The target is a YbaB/EbfC DNA-binding family protein from Micromonosporaceae: MAERARRIREAVTVASAELTSEDHAVTVVVGPGGAVRDLQFTSRAARYTGAELGALVVRTIREATGLLQRDLAETLAEITGRRDAAPFAPLPTPAQLRAELDRDAGTPR

The starting binder is a nanobody: QVQLQESGGGLVQAGGSLRLSCTASGRISSNYVMGWFRQAPGKDREFVAAIRLGGGRTDNAGSVKGRFTISRDNAKNTVYLQMNSLKPEDTAVYYCAALRGSLTSSDGAYLYWGQGTQVTVSS

Computed backbone of the complex, before any changes:
């Protein structure tokens, strides 16, 4: 359905995860494909060497990306499996989902 | 699944204040955004404000900036819209909405919607 494809595109567009490191030195925001959208430091970051801070940032990005992937997968499952008042076609195959994302006027399964 | 219930709408004089509440039930976490949209008769639905539950970052539409404040109480799974200095043009049905991800003003990104609460501002 065109509405489902639009919701999928919107969900991917806004997908993000924010993670603060356990020591509260670093906060990252990531988007799909591991894109880093924001990186914030607190004064605690000043206690690290450059190499230590770099390793912490990379680790924090990796963890945030994993959280994002899980959240996005759940959101997409809810959109494709949703059976509320709007009539839904059954869940599309991977090929049908690709066709829905490429089209935006109505979707076969 | 998340269900949203708005409350706090009503009739108020221009210049007055109201506070809307939206309580979420179901699975909700810090990676959710909750927000408010409004729709006046004969007009398109319009973004009002949104807040990310994790971290509390907010966004406000320019038309309400400085007058409306969005806030959250994560212990109660509730988001508030404090509306001050109300004007007749603020009259609308106000809808609570939620999504997982980043703040956005695009209503198409919001996955869950409340039933709406009427706000009427008399001159």

The site is largely helical. It includes the target's charged Glu3, Arg6, Arg7 and Glu10, a stretch from Val14 to Glu18, and a helical segment from Leu68 to Ile79 that mixes hydrophobic and acidic side chains. Nanobody residues are numbered sequentially. All structures and binding outcomes here are computational predictions, and none comes from an assay. Each mutant is compared with the template, the best design so far.

## Asn31Leu

The first mutation changes asparagine 31 to leucine in CDR1. The starting binder has no reliable placement on the target, so its contacts are unknown. The predicted consequence for complex formation is a loss. The mutant cannot be placed either, leaving the cause open.

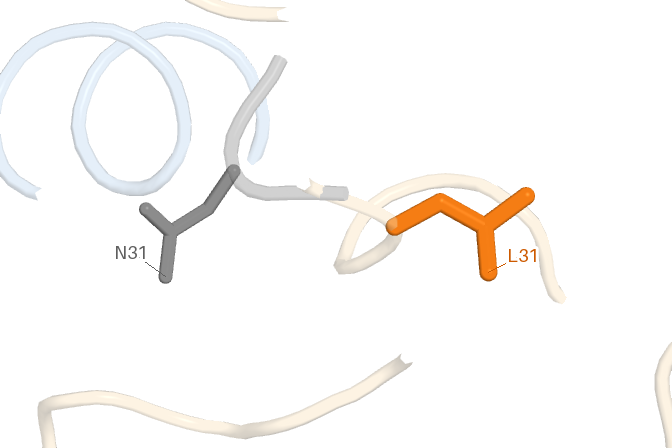
Asn31Leu, with the old binder laid onto the new pose, shows the old side chain in gray and the new in orange, with no target residue (blue elsewhere) near enough to draw. Here and below, any dashes link polar atoms that lie close in one sampled model; only those that persist from model to model count as bonds in the text.

## Gly101Lys and Tyr112Phe

Two CDR3 mutations come together: glycine 101 to lysine and tyrosine 112 to phenylalanine. Predicted affinity falls. No dependable pose emerges, and the two effects cannot be separated.

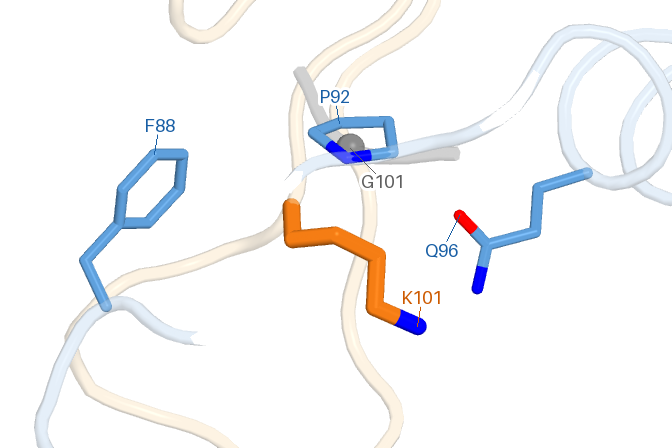
Gly101Lys, with the old binder laid onto the new pose, beside target Phe88, Pro92 and Gln96.

## Ser102Gln

Changing serine 102 to glutamine lengthens a polar CDR3 side chain. Binding holds steady, per the model. The pose remains uncertain, and the template keeps serine.

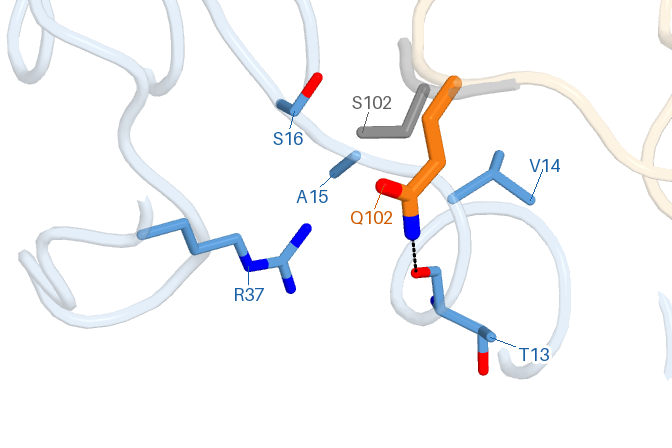
Ser102Gln with target Thr13 through Ser16 and Arg37.

## Gly101Ser

Mutating glycine 101 to serine adds a small side chain to CDR3. The computed effect on complex formation is a loss, with no trustworthy contacts to explain it.

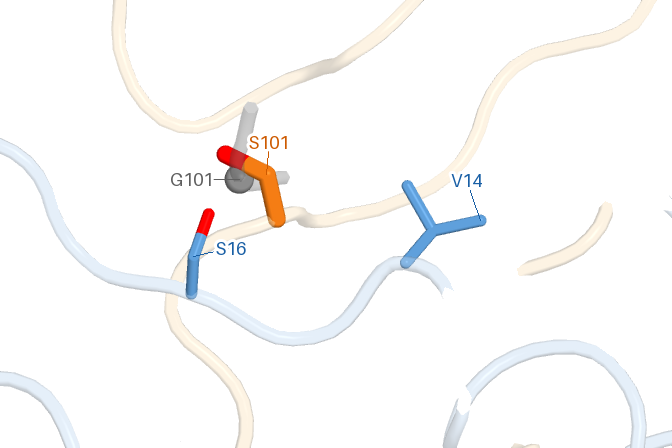
Gly101Ser with target Val14 and Ser16.

## Tyr110Phe

Changing tyrosine 110 to phenylalanine removes a hydroxyl from CDR3. This mutant loses predicted affinity. Its placement is also unresolved, and the starting design remains the template.

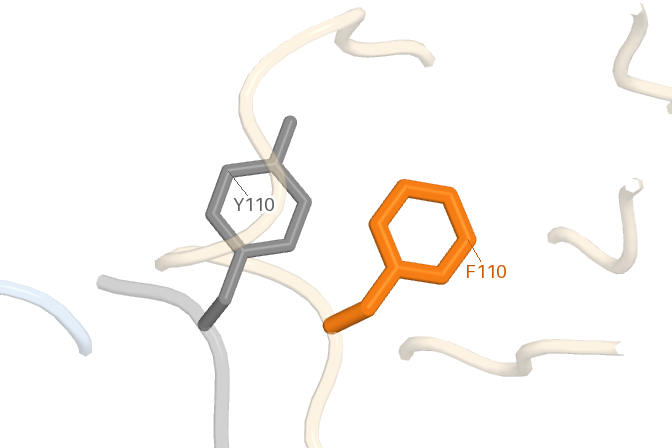
Tyr110Phe, with no target residue close enough to draw.

## Arg100Phe

Mutating arginine 100 to phenylalanine trades a positive charge in CDR3 for an aromatic ring. Modelled binding rises, and this mutant becomes the template. A credible pose now appears, with Phe100 against the target's Ala15, Leu68 and Asp71. The ring probably suits the nonpolar alanine and leucine better than a charged group does.

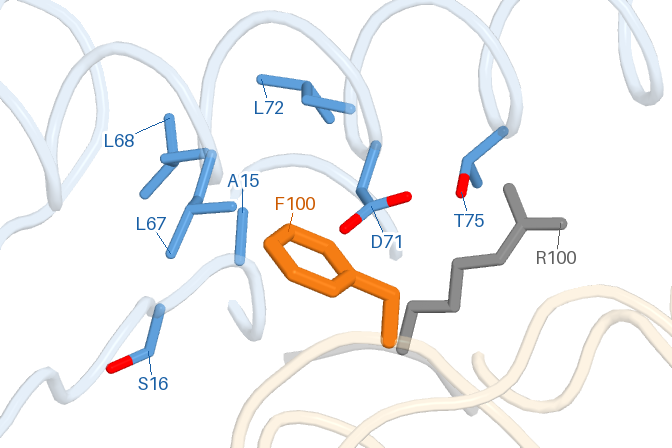
Arg100Phe among target residues including Ala15, Leu68, Asp71 and Leu72.

## Gly101Asp

Next comes glycine 101 to aspartate, where glycine only grazes the target's Val14, Ala15 and Ser16. The predicted consequence is a large loss, and the pose becomes uncertain. Since every replacement here fares worse, the loop may need glycine's small size or backbone freedom.

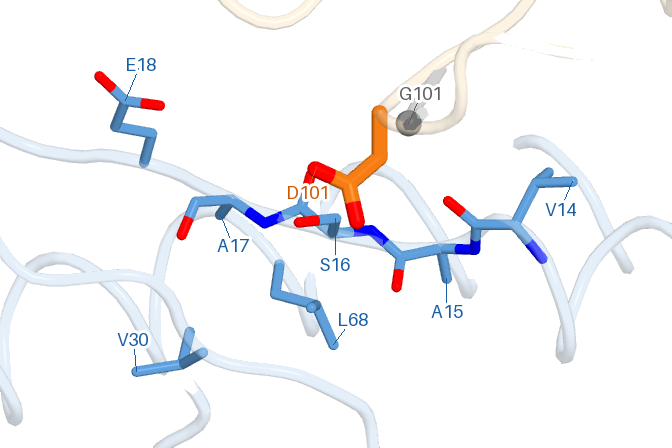
Gly101Asp, laid onto the template's pose, near target Val14 through Glu18, Val30 and Leu68.

## Tyr32Asn

This mutant changes tyrosine 32 to asparagine in CDR1. The tyrosine rests against the target's Asp71 and hydrogen-bonds to it. Predicted affinity declines. The binder no longer settles reliably, perhaps because asparagine is too short to preserve that contact.

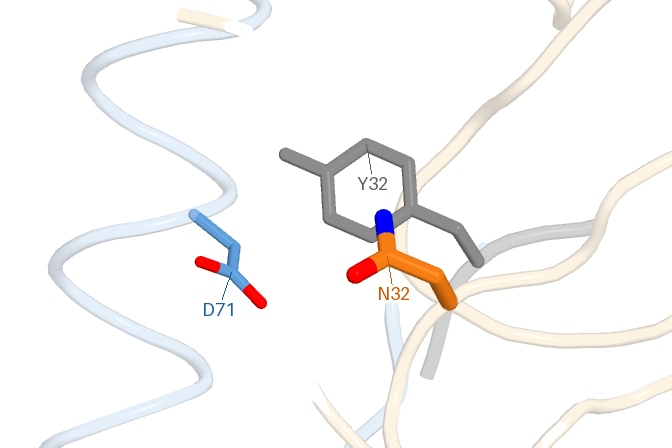
Tyr32Asn with target Asp71.

## Gly108Arg and Leu111Ile

In CDR3, glycine 108 to arginine is paired with leucine 111 to isoleucine. The glycine brushes the target's Arg6, Arg7 and Glu10, while the leucine lies against its Thr75 and Glu78. Binding rises sharply in the model, and both mutations enter the template.

Arg108 packs along the same three target residues and forms a salt bridge with Glu3, despite the like charge of nearby Arg6. Ile111 keeps leucine's contacts and adds the target's Ile79. Binder Tyr112 now meets target Glu78, while binder Ala109 loses a backbone hydrogen bond to target Glu10. Charge pairing and added hydrophobic contact may both help, but neither mutation can be credited alone.

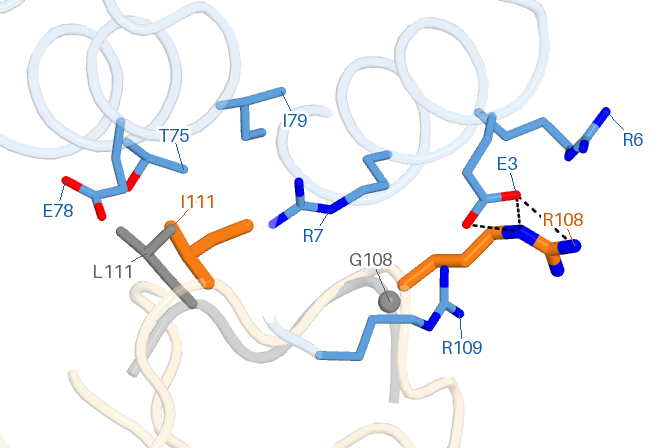
Gly108Arg and Leu111Ile with target residues including Glu3, Arg6, Arg7, Thr75, Glu78 and Ile79.

## Thr104Asp

Changing threonine 104 to aspartate alters a CDR3 residue that sits against the target's Val14. Complex formation suffers a large predicted loss, and no clear pose remains. A charge is plausibly a poor neighbour for valine.

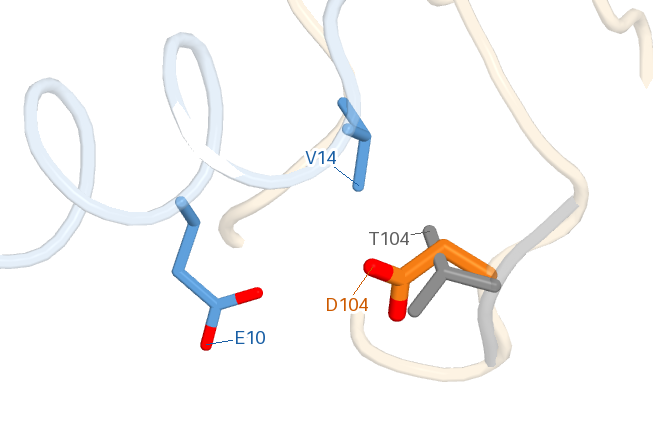
Thr104Asp, laid onto the template's pose, with target Glu10 and Val14.

## Tyr32Asn revisited

The mutation of tyrosine 32 to asparagine returns on the current template, where tyrosine still touches and hydrogen-bonds to target Asp71. Predicted affinity falls steeply. Asn32 makes no stable contact, and binder Phe100 leaves the target's Ala15, Ser16 and Leu68 for Glu74. New contacts from binder Ser102 to target Val14 and Ser16 do not compensate. Tyr32 may therefore help hold Phe100 in place.

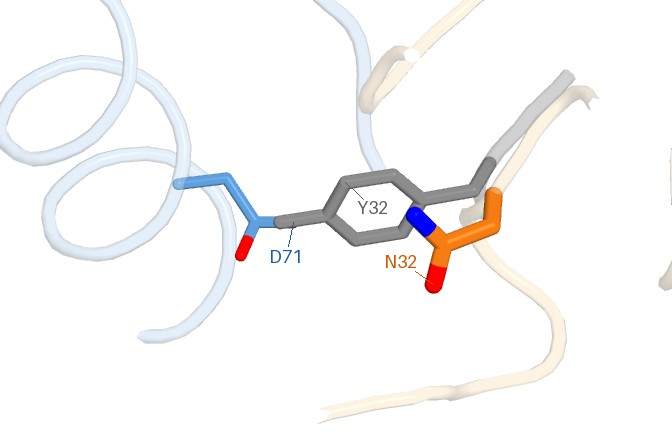
Tyr32Asn on this template, with target Asp71.

## Ile111Ser

Mutating isoleucine 111 to serine shrinks the side chain lying against the target's Thr75, Glu78 and Ile79. Modelled binding drops sharply, and the placement becomes unreliable. Small, polar serine probably cannot cover this helical surface as leucine and isoleucine do.

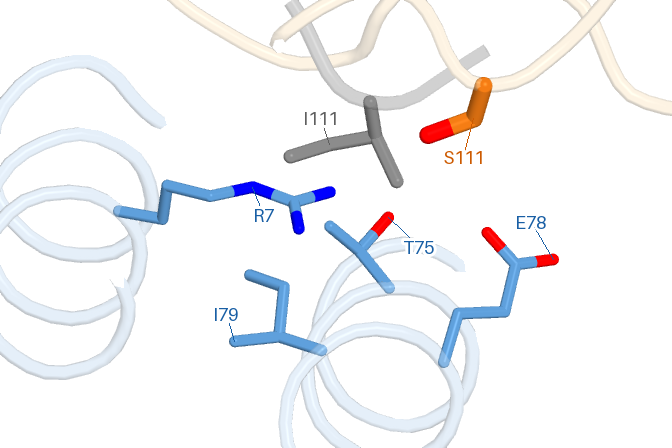
Ile111Ser with target Arg7, Thr75, Glu78 and Ile79.

## Ser102Glu

This mutant changes serine 102 to glutamate. The serine hydrogen-bonds to the backbone of target Val14 through both its own backbone and its side chain. The predicted consequence for complex formation is a gain, and the template takes Glu102. The bond between backbones persists, while glutamate touches and hydrogen-bonds to target Ser16. Its reach may help, although similarly sized glutamine makes no difference on the starting template, so charge or the intervening mutations probably matter too.

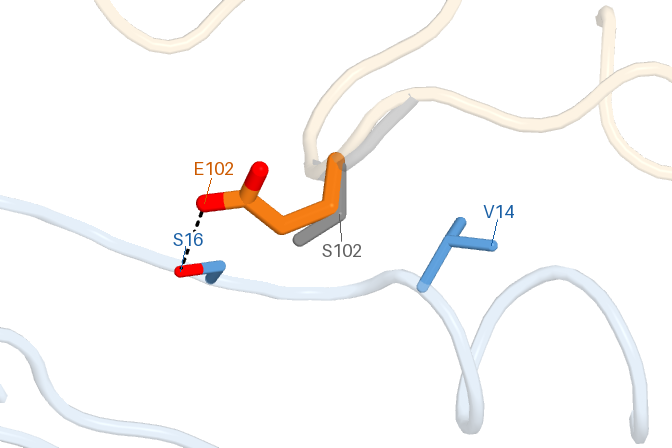
Ser102Glu with target Val14 and Ser16.

## Phe100Ile

Changing phenylalanine 100 to isoleucine replaces a ring now nestled among the target's Ala15, Ser16, Leu68, Asp71 and Leu72. The mutant has lower predicted affinity. Ile100 touches only target Asp71 and Glu74. Binder Arg27 and Tyr32 lose their bonds to Asp71, although new hydrogen bonds form to target Glu74 and Arg7. Hydrophobicity alone seems insufficient without the ring's size and shape.

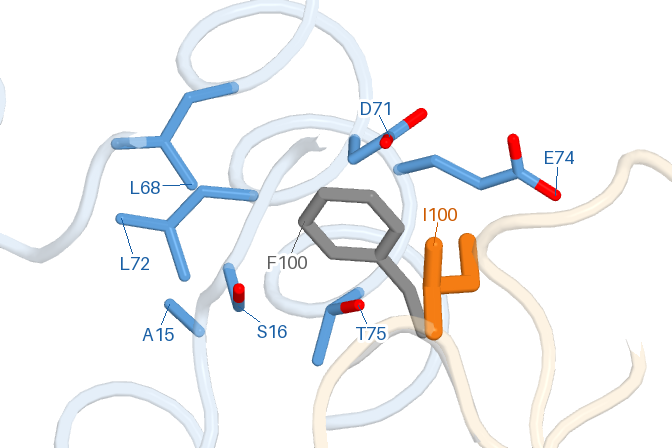
Phe100Ile with target residues including Ala15, Leu68, Asp71 and Glu74.

## Tyr32Arg

Mutating tyrosine 32 to arginine puts a positive charge where tyrosine hydrogen-bonds to the target's acidic Asp71. Binding drops steeply, per the model. Arg32 finds no lasting partner, the pose shifts, and binder Phe100 again leaves target Ala15, Ser16 and Leu68. As with asparagine, the likely cost is losing tyrosine's geometry: a nearby opposite charge does not guarantee a salt bridge.

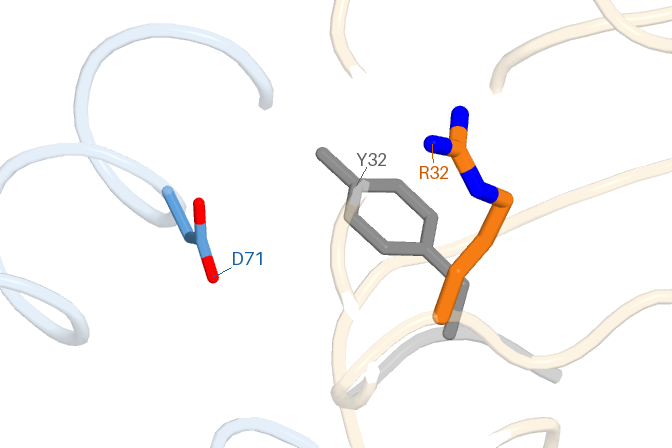
Tyr32Arg with target Asp71.

## Phe100Arg

Reverting phenylalanine 100 to arginine removes the ring spanning the target's Ala15 loop and Leu68 helix. The computed consequence is a large loss. In a shifted pose, Arg100 forms a salt bridge with target Glu74 and a hydrogen bond with Thr75. Binder Arg27 loses its salt bridges to target Asp71 and Glu74, and binder Tyr32 its hydrogen bond to Asp71. The new polar contacts apparently cannot replace the ring's fit.

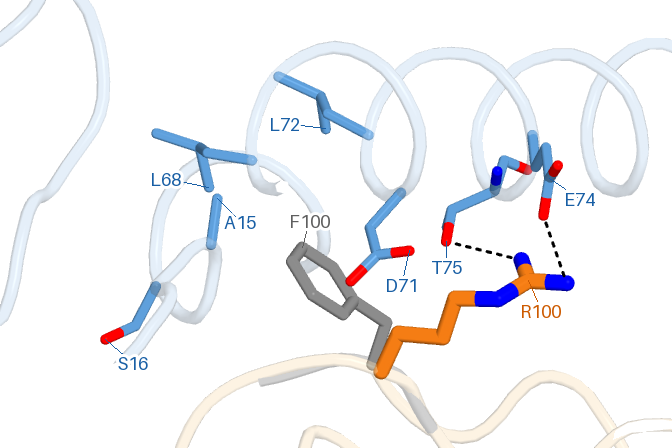
Phe100Arg with target residues including Ala15, Leu68, Glu74 and Thr75.

## Thr104Leu

Changing threonine 104 to leucine enlarges the side chain touching target Val14. Predicted affinity is far lower, with no dependable pose. Since aspartate also fares badly, threonine's compact, branched shape may matter more than polarity.

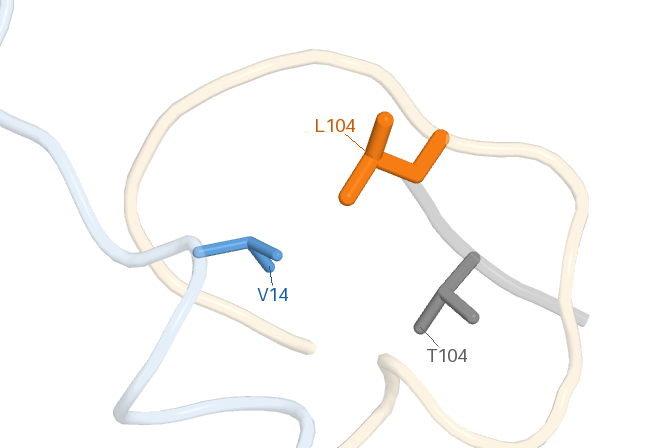
Thr104Leu with target Val14.

## Phe100Arg and Arg108Gly

This mutant reverts phenylalanine 100 to arginine and arginine 108 to glycine. The ring sits by the target's Ala15 and Leu68, while Arg108 pairs with its Glu3. Modelled binding drops sharply. The pose shifts, with Arg100 again pairing with target Glu74 and the Gly108 backbone bonding to target Arg7 and Glu10. Salt bridges appear to target Glu18 and Arg6, but binder Arg27 and Tyr32 lose their bonds to target Asp71. Arg100 alone causes a large predicted loss, so the share of Gly108 is unclear.

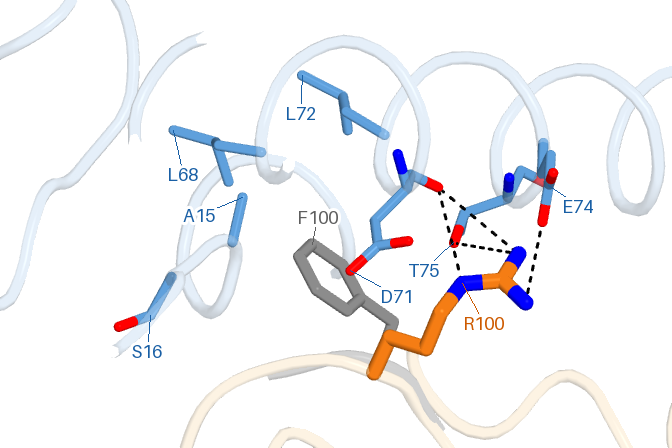
Phe100Arg in the double mutant, with target residues including Ala15, Leu68, Asp71 and Glu74.

## The final design

The best design carries Arg100Phe, Ser102Glu, Gly108Arg and Leu111Ile, and is predicted to bind far better than the start, with a confidently modelled interface: QVQLQESGGGLVQAGGSLRLSCTASGRISSNYVMGWFRQAPGKDREFVAAIRLGGGRTDNAGSVKGRFTISRDNAKNTVYLQMNSLKPEDTAVYYCAALFGELTSSDRAYIYWGQGTQVTVSS

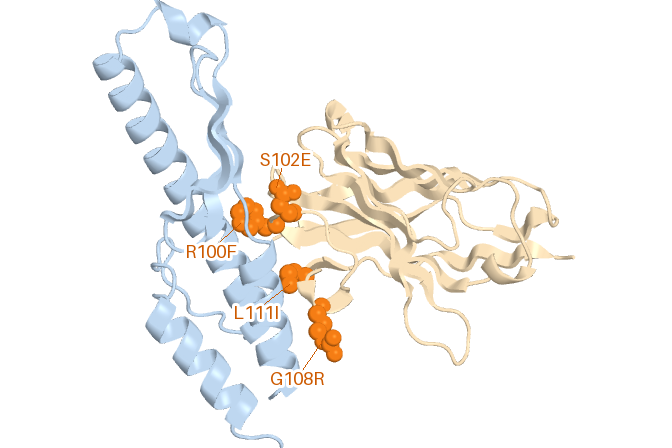
The final complex, with the target pale blue, the binder pale orange and the mutated side chains as orange spheres.

The predictions favor an interface carried mainly by CDR3. At binder position 100 they prefer an aromatic ring spanning the target's Ala15, Leu68 and Leu72. Beside it they favor glycine at 101, glutamate at 102 reaching target Ser16, and compact threonine at 104 against target Val14. Arginine at 108, near target Glu3, and hydrophobic isoleucine at 111, against target Ile79, are favored as a pair. In CDR1, tyrosine at 32 holds target Asp71, while Arg27, never mutated here, pairs with target Asp71 and Glu74.

The predictions argue against replacing the rings at binder positions 32 and 100, adding a side chain at 101, putting acid or bulk at 104, or making 111 small and polar. Although the target's helix is acidic, they disfavor arginine at 32 and 100, where shape appears to count for more than opposite charge.